Designing a minibinder for ribosomal protein bS6

How can a small helical protein grip a surface where oily and charged side chains lie side by side? Covering the oily ones frees water, but covering a charge is costly unless it finds a partner. That is the problem posed by this patch of strands and loops on bS6, a small ribosomal subunit protein from Actinomycetota.

Target sequence: MMIGYEILLMLDPELPDDRQEEIVARVREGIEGSGGSWGAHDVWGRRRLAYEIDHKAEGVYHLLTFDAEPEALAEVSRVLKITDGVMRHLAVKRTEATGPARPLETRVEHRQDSEDQATPVG

Starting binder, 63 residues: GEEELREQIEIALEFLPDYIELIKEAAREGDEEELEEYLRQLRRIVRMVVRALEEYLEALENQ

Modelled complex:
Amino acid sequence: MMIGYEILLMLDPELPDDRQEEIVARVREGIEGSGGSWGAHDVWGRRRLAYEIDHKAEGVYHLLTFDAEPEALAEVSRVLKITDGVMRHLAVKRTEATGPARPLETRVEHRQDSEDQATPVG
Amino acid sequence: GEEELREQIEIALEFLPDYIELIKEAAREGDEEELEEYLRQLRRIVRMVVRALEEYLEALENQ
Repeated sequence: MMIGYEILLMLDPELPDDRQEEIVARVREGIEGSGGSWGAHDVWGRRRLAYEIDHKAEGVYHLLTFDAEPEALAEVSRVLKITDGVMRHLAVKRTEATGPARPLETRVEHRQDSEDQATPVG
Repeated sequence: GEEELREQIEIALEFLPDYIELIKEAAREGDEEELEEYLRQLRRIVRMVVRALEEYLEALENQ
């Protein structure tokens, strides 16, 4: 049974864009390699922190959405914890995932995610 | 387990101050486009924090 998950990922602003994309690609590969289904990757961008973490005053936020088995999420979270450049991550279940009503492979969720929030302002 | 869920809540709460400060600054400066963007993002963060709290409460109820 696949469950819908979201990860809010905060990356070191000194990472080049290619390295940030590599980190996200590894998450995607882990999800898809375990039989999960990738949803979305929304880049919210660089944001100032309320207080510094490890001498960093900013972080780059990424929102990742996907469906997976709980074991796949656990492995992805484990890898993120030991990945250089990952400052924080938060992983939670969505209230309604790949649910009983529609198959995951054909469904696109139109929940209020960061893509909608970012459209009016770049 | 329950310990991981507590840790998750602590991390989730750390995301809030960042956006609270961004919103206060955008509001003070009258930057309506930036304010709307940050409010939408904060709304998403709040939903995720609530979800983390729900997972924790569910774990307590299943003890």

All structures and binding effects here are computed, not measured, and may be mistaken. Each mutant is built on and compared with the template, the best design so far. Edits always refer to the binder.

1. Q: F15Q and Q41M alter both binder helices. F15, on helix 1, packs against target L8, Y61 and R88, while Q41, on helix 2, rests on target W44 and hydrogen-bonds to target R47. Would this mutant improve on the template? A: No, it is a large predicted setback. No reliable binding pose emerges, so there are no new contacts to read. Losing a large hydrophobic ring and losing a hydrogen bond could each be responsible.

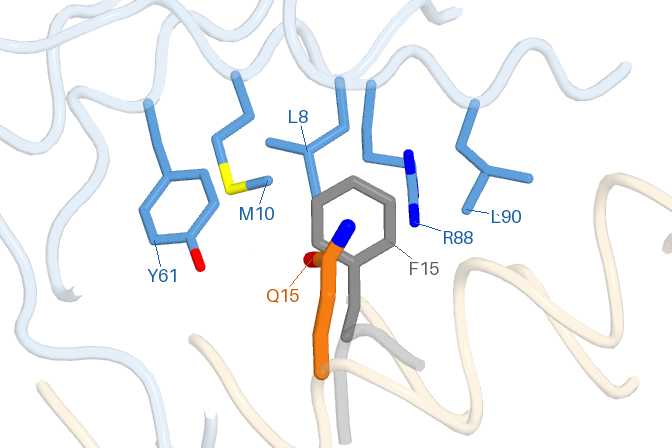
F15Q near target L8, Y61 and R88, with the old side chain gray, the new one orange and target residues blue. In every panel, a dashed line is a polar contact in that particular model; the text counts only contacts that most of the models share.

2. Q: On helix 2, E37 forms a salt bridge with target R47, and M48 lies against target E6, L8, L90 and V92. Do E37K and M48Q hurt binding? A: Yes, predicted binding falls sharply. The pose shifts, K37 only grazes target W44, and Q48 hydrogen-bonds to the backbone of target A91 and K93. A polar amide is probably a poor substitute for methionine on this oily patch, though the charge reversal may contribute.

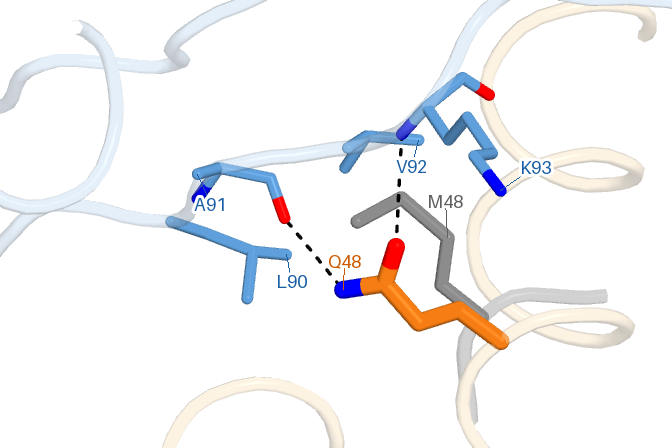
M48Q near target L90, A91, V92 and K93, with the old binder laid onto the new pose.

3. Q: E14, on helix 1, holds target R88 by a salt bridge and a backbone hydrogen bond. R44, on helix 2, pairs with target E6 and packs against target W44 and L63. Should I prioritize E14Q with R44K? A: There is no particular reason to, as predicted binding is about the same. K44 reproduces the arginine's contacts, and Q14 keeps the backbone bond. The lost salt bridge appears dispensable.

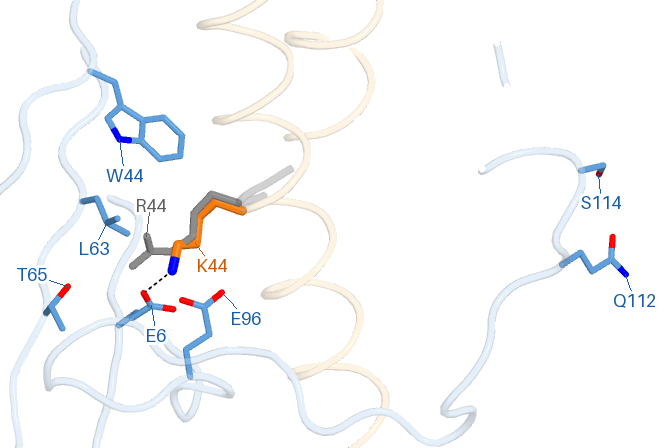
R44K beside target E6, W44 and L63.

4. Q: Binder Y19 packs against target W44, R47 and Y61, and both it and Q41 hydrogen-bond to that arginine. Would Y19F with Q41E make a better template? A: Yes, an improvement is predicted, and both edits carry forward. F19 keeps the packing without the hydroxyl, while E41 stays on target W44 and forms a salt bridge with target R47. The new charge pair plausibly outweighs the lost hydrogen bond, but neither edit is tested alone.

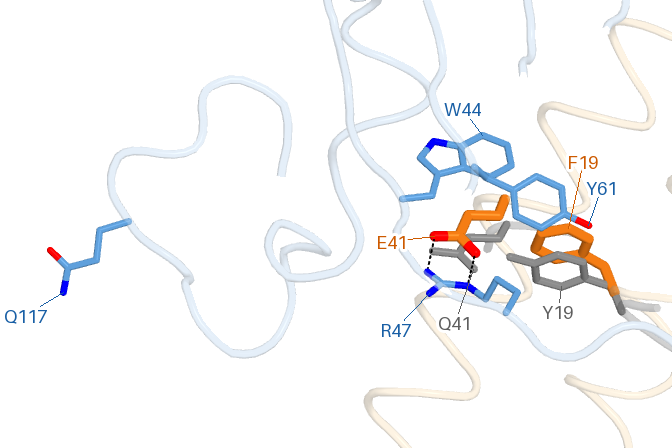
Y19F and Q41E among target W44, R47 and Y61.

5. Q: Binder E14 pairs with target R88, and E41 with target R47. Do E14Q and E41R weaken binding? A: Yes, the modelled loss is large. Q14 still hydrogen-bonds to target R88, but R41 turns to target D42. The pose shifts, and binder D18 loses its hold on the target's L49 and A50. Since E14Q is tolerated in mutant 3, the likelier cause is a positive charge placed near target R47.

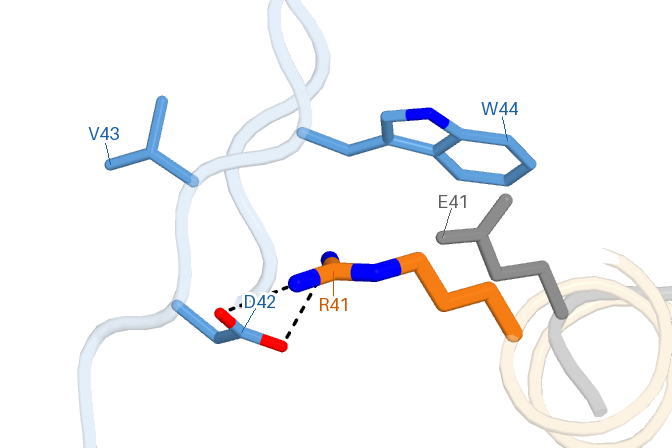
E41R near target D42, V43 and W44, with the old binder laid onto the new pose.

6. Q: Binder F19 sits against target W44, R47 and Y61, and E37 pairs with the same arginine. Does F19W with E37V deserve priority? A: Not especially, since computed binding hardly moves. W19 keeps the same neighbours, while V37 makes only glancing contact with target R47. The site seems to accommodate a larger ring, and the salt bridge from position 37 looks expendable.

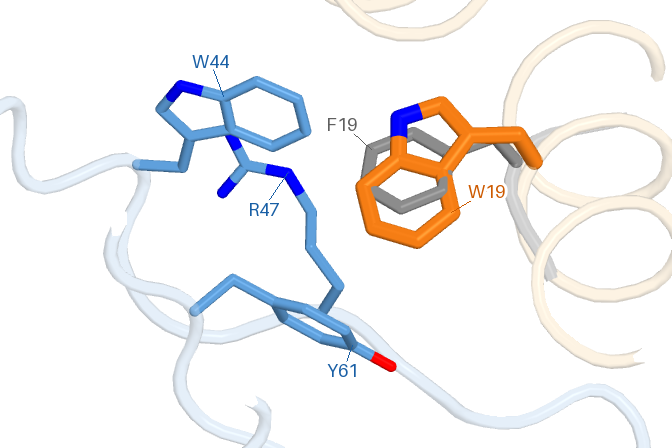
F19W against target W44, R47 and Y61.

7. Q: Binder F15 packs against target L8, M10, Y61 and R88. D18, one turn along, touches target L49, hydrogen-bonds to target Y61 and the A50 backbone, and pairs with target R88. Would swapping in F15Y and D18N improve the template? A: Yes, predicted binding improves, and both edits are kept. Y15 adds a hydrogen bond to the target's L8 backbone and packing on its L90. N18 gives up the salt bridge but retains the other contacts. A satisfied hydroxyl may help, and a neutral amide may be cheaper to bury than an acid.

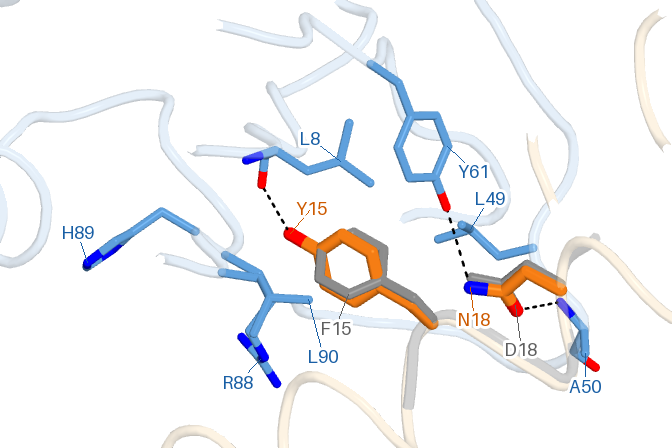
F15Y and D18N with target L8, A50, Y61, R88 and L90.

8. Q: Binder F19 covers target W44, R47 and Y61, while M48 covers target E6, L8, L90 and V92. Do F19M and M48Y hurt binding? A: Yes, it is predicted to weaken. The pose shifts, leaving M19 on target W44 alone and Y48 on target V92 alone. Hydrophobic character is apparently not enough: position 19 may need a flat ring, and position 48 a flexible chain.

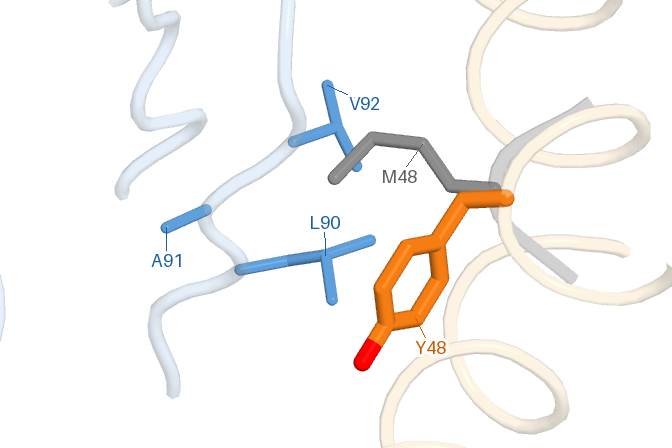
M48Y near target L90, A91 and V92, with the old binder laid onto the new pose.

9. Q: Binder Y15 hydrogen-bonds to the target's L8 backbone, and N18 to its Y61 and A50 backbone. Should Y15F with N18L move up my list? A: There is little reason, as expected binding is essentially unchanged. Those hydrogen bonds vanish, but F15 keeps most of its packing and L18 lies along target L49, A50 and Y51. Nonpolar contact with this loop may make up for the polar bonds.

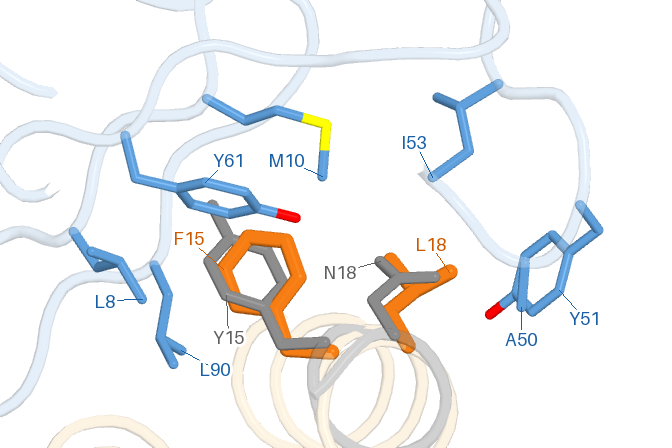
Y15F and N18L with target L8, M10, A50 and Y51.

10. Q: Binder E41 and R44 flank target W44, pairing with target R47 and E6 respectively. Would E41K with R44L be a step up? A: No, the prediction is a major setback. Both new side chains still touch the tryptophan, but both salt bridges are gone, even though the binder's own R47 picks up target E6. As in mutant 5, a positive charge at 41 probably clashes with target R47, and R44L may add to the cost.

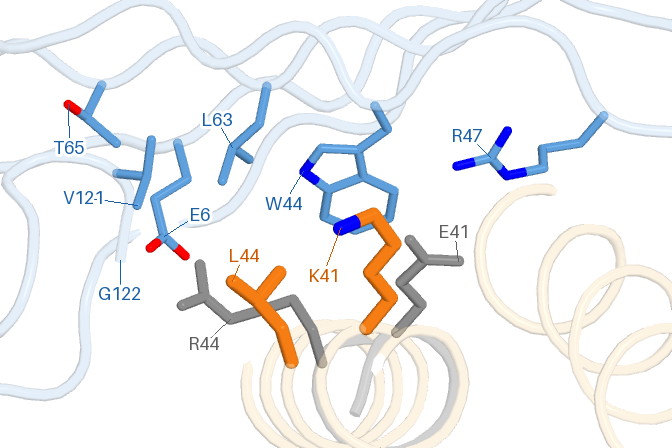
E41K and R44L around target E6, W44 and R47.

11. Q: Binder L22, on helix 1, packs against target R47, the salt-bridge partner of E41. Do L22Q and E41S harm binding? A: Yes, severely, according to the prediction. Q22 moves to target R48 and bonds to its backbone, while S41 offers target R47 only a neutral hydrogen bond. That arginine loses both nonpolar cover and a countercharge, and either loss could matter.

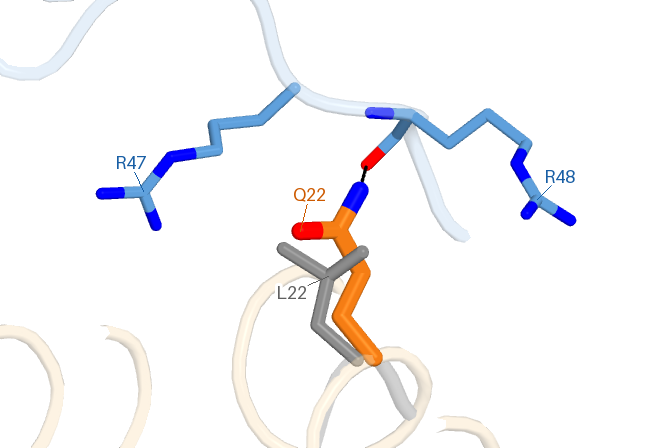
L22Q beside target R47 and R48.

12. Q: Binder E4, early in helix 1, just brushes target K81, and R51, on helix 2, lies on target V92 and K93. Should I favor E4Q with R51Y? A: Not particularly, because modelled binding stays level. Q4 has no lasting contact, and the binder's new Y51 rests on target V92 and T95. These positions near the rim seem permissive.

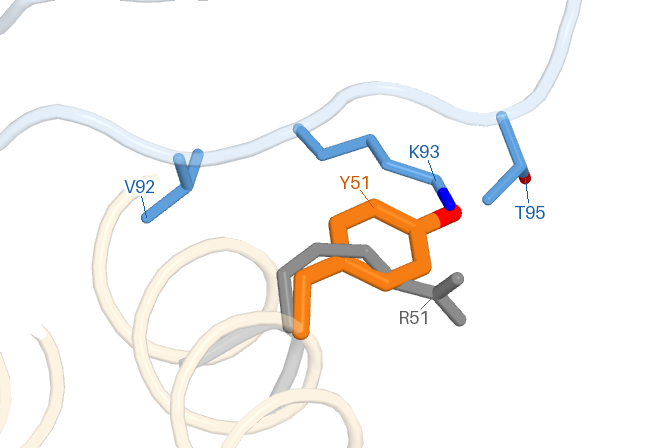
R51Y near target V92, K93 and T95.

13. Q: Binder E14 touches target Y51 and I53 and pairs with target R88, while F19 packs against target W44, R47 and Y61. Would E14W with F19G improve the design? A: No, a setback is predicted. W14 spreads over target M10, L49, Y51, I53 and R88, but G19 scarcely reaches target Y61. Glycine leaves a gap and tends to destabilize helices, which probably outweighs anything the tryptophan adds.

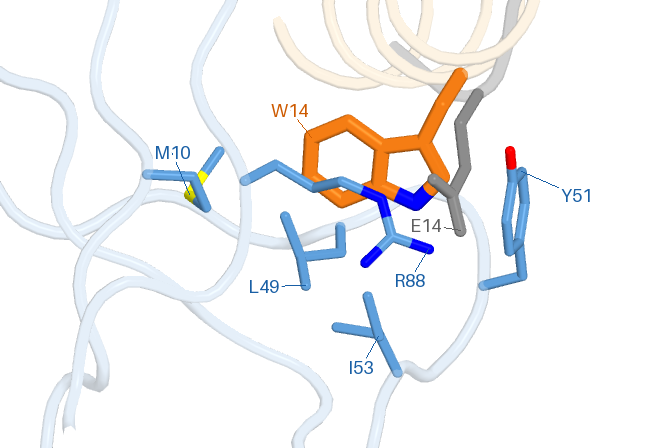
E14W among target M10, L49, Y51, I53 and R88.

14. Q: Binder N18 engages target L49, A50 and Y61, and L22 leans on target R47. Do N18A and L22F hurt binding? A: Yes, computed binding drops steeply. A18 touches only target Y61, F22 reaches target W44, R47 and Y61, and the shifted pose pulls binder Q8 and I11 off target L90. Alanine may be too short to hold the loop, or the new ring may crowd the site that F19 occupies.

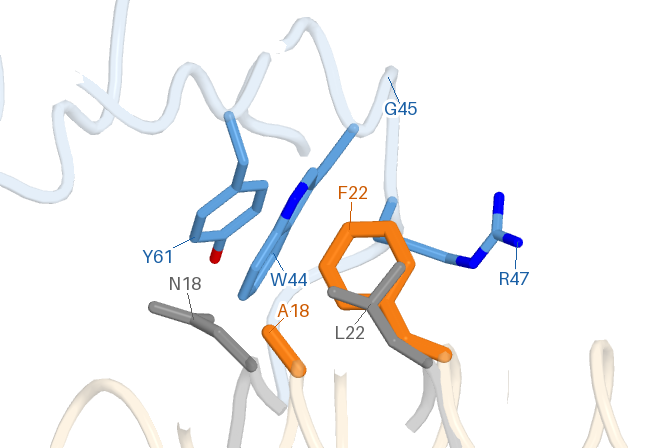
N18A and L22F near target W44, R47 and Y61, with the old binder laid onto the new pose.

15. Q: Binder P17, within helix 1, touches target Y51, and E37 pairs with target R47. Should I prioritize P17R with E37R? A: Yes, predicted binding rises greatly, and this mutant becomes the template. R17 still packs on target Y51, and binder E14 gains a hydrogen bond to it, yet R37 sits near the like-charged target R47. The contacts do not explain so large a gain. Removing proline may relieve strain in the helix, but that edit is not isolated.

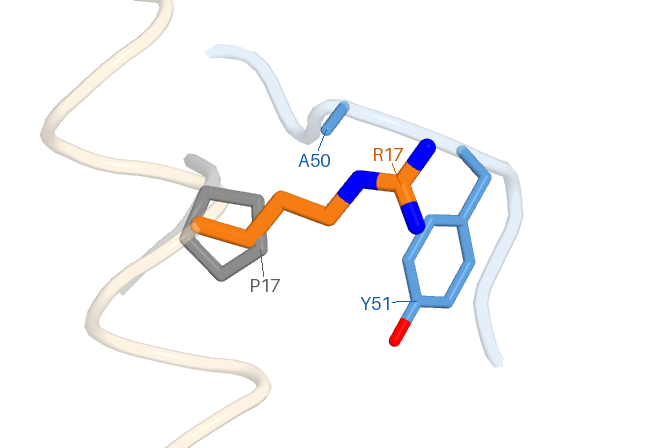
P17R beside target A50 and Y51.

16. Q: Binder R37 lies close to target R47, while R44 pairs with target E6 and packs on target W44. Would R37Y with R44L improve on the template? A: No, it is predicted to bind less well. Y37 replaces the like-charge contact with a hydrogen bond, and L44 stays on the tryptophan but cannot pair with target E6. Since position 37 tolerates quite different residues, the lost salt bridge is the likelier cause.

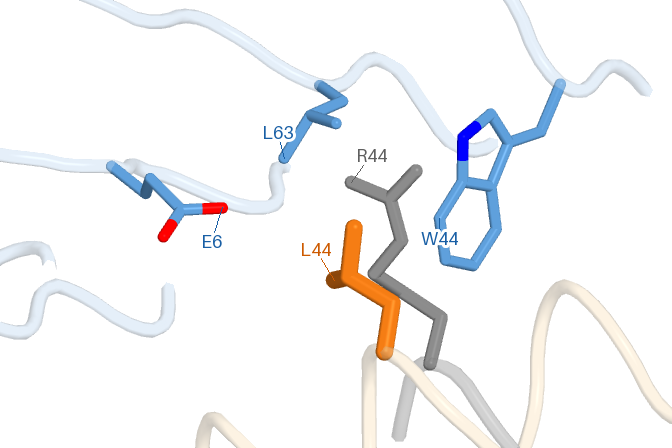
R44L beside target E6, W44 and L63.

The best design overall is mutant 15, which carries F15Y, P17R, D18N, Y19F, E37R and Q41E and is predicted to bind far better than the start.

Final binder: GEEELREQIEIALEYLRNFIELIKEAAREGDEEELERYLRELRRIVRMVVRALEEYLEALENQ

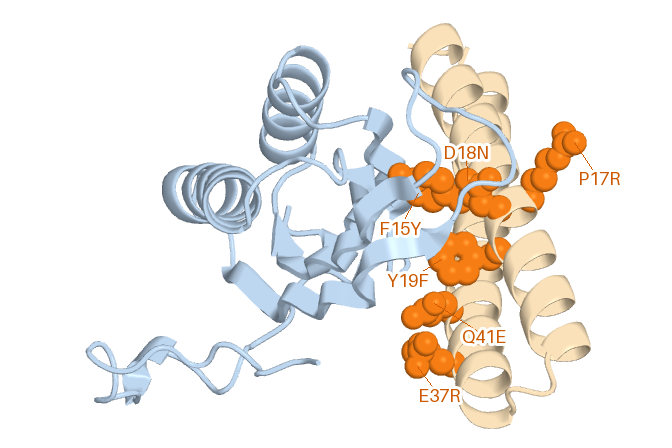
The final complex, with the target pale blue, the binder pale orange and side chains that differ from the start as orange spheres.

What does this target want? With edits always tested in pairs, the assignments are inferences, but the predictions favor a hydrophobic core: tyrosine or phenylalanine at binder position 15 against target L8 and M10, an aromatic ring at 19 against target W44 and Y61, and methionine at 48 over target L90 and V92. Leucine suits 22, and asparagine or leucine at 18 holds the loop around target A50.

Around that core, they favor glutamate at binder position 41 facing target R47, arginine or lysine at 44 facing target E6, and arginine at both 17 and 37, whose benefit remains unexplained. Positions 4, 14 and 51 appear more forgiving. The changes to avoid are a positive charge at 41, leucine at 44, loss of the rings at 15 or 19, and glutamine or tyrosine at 48.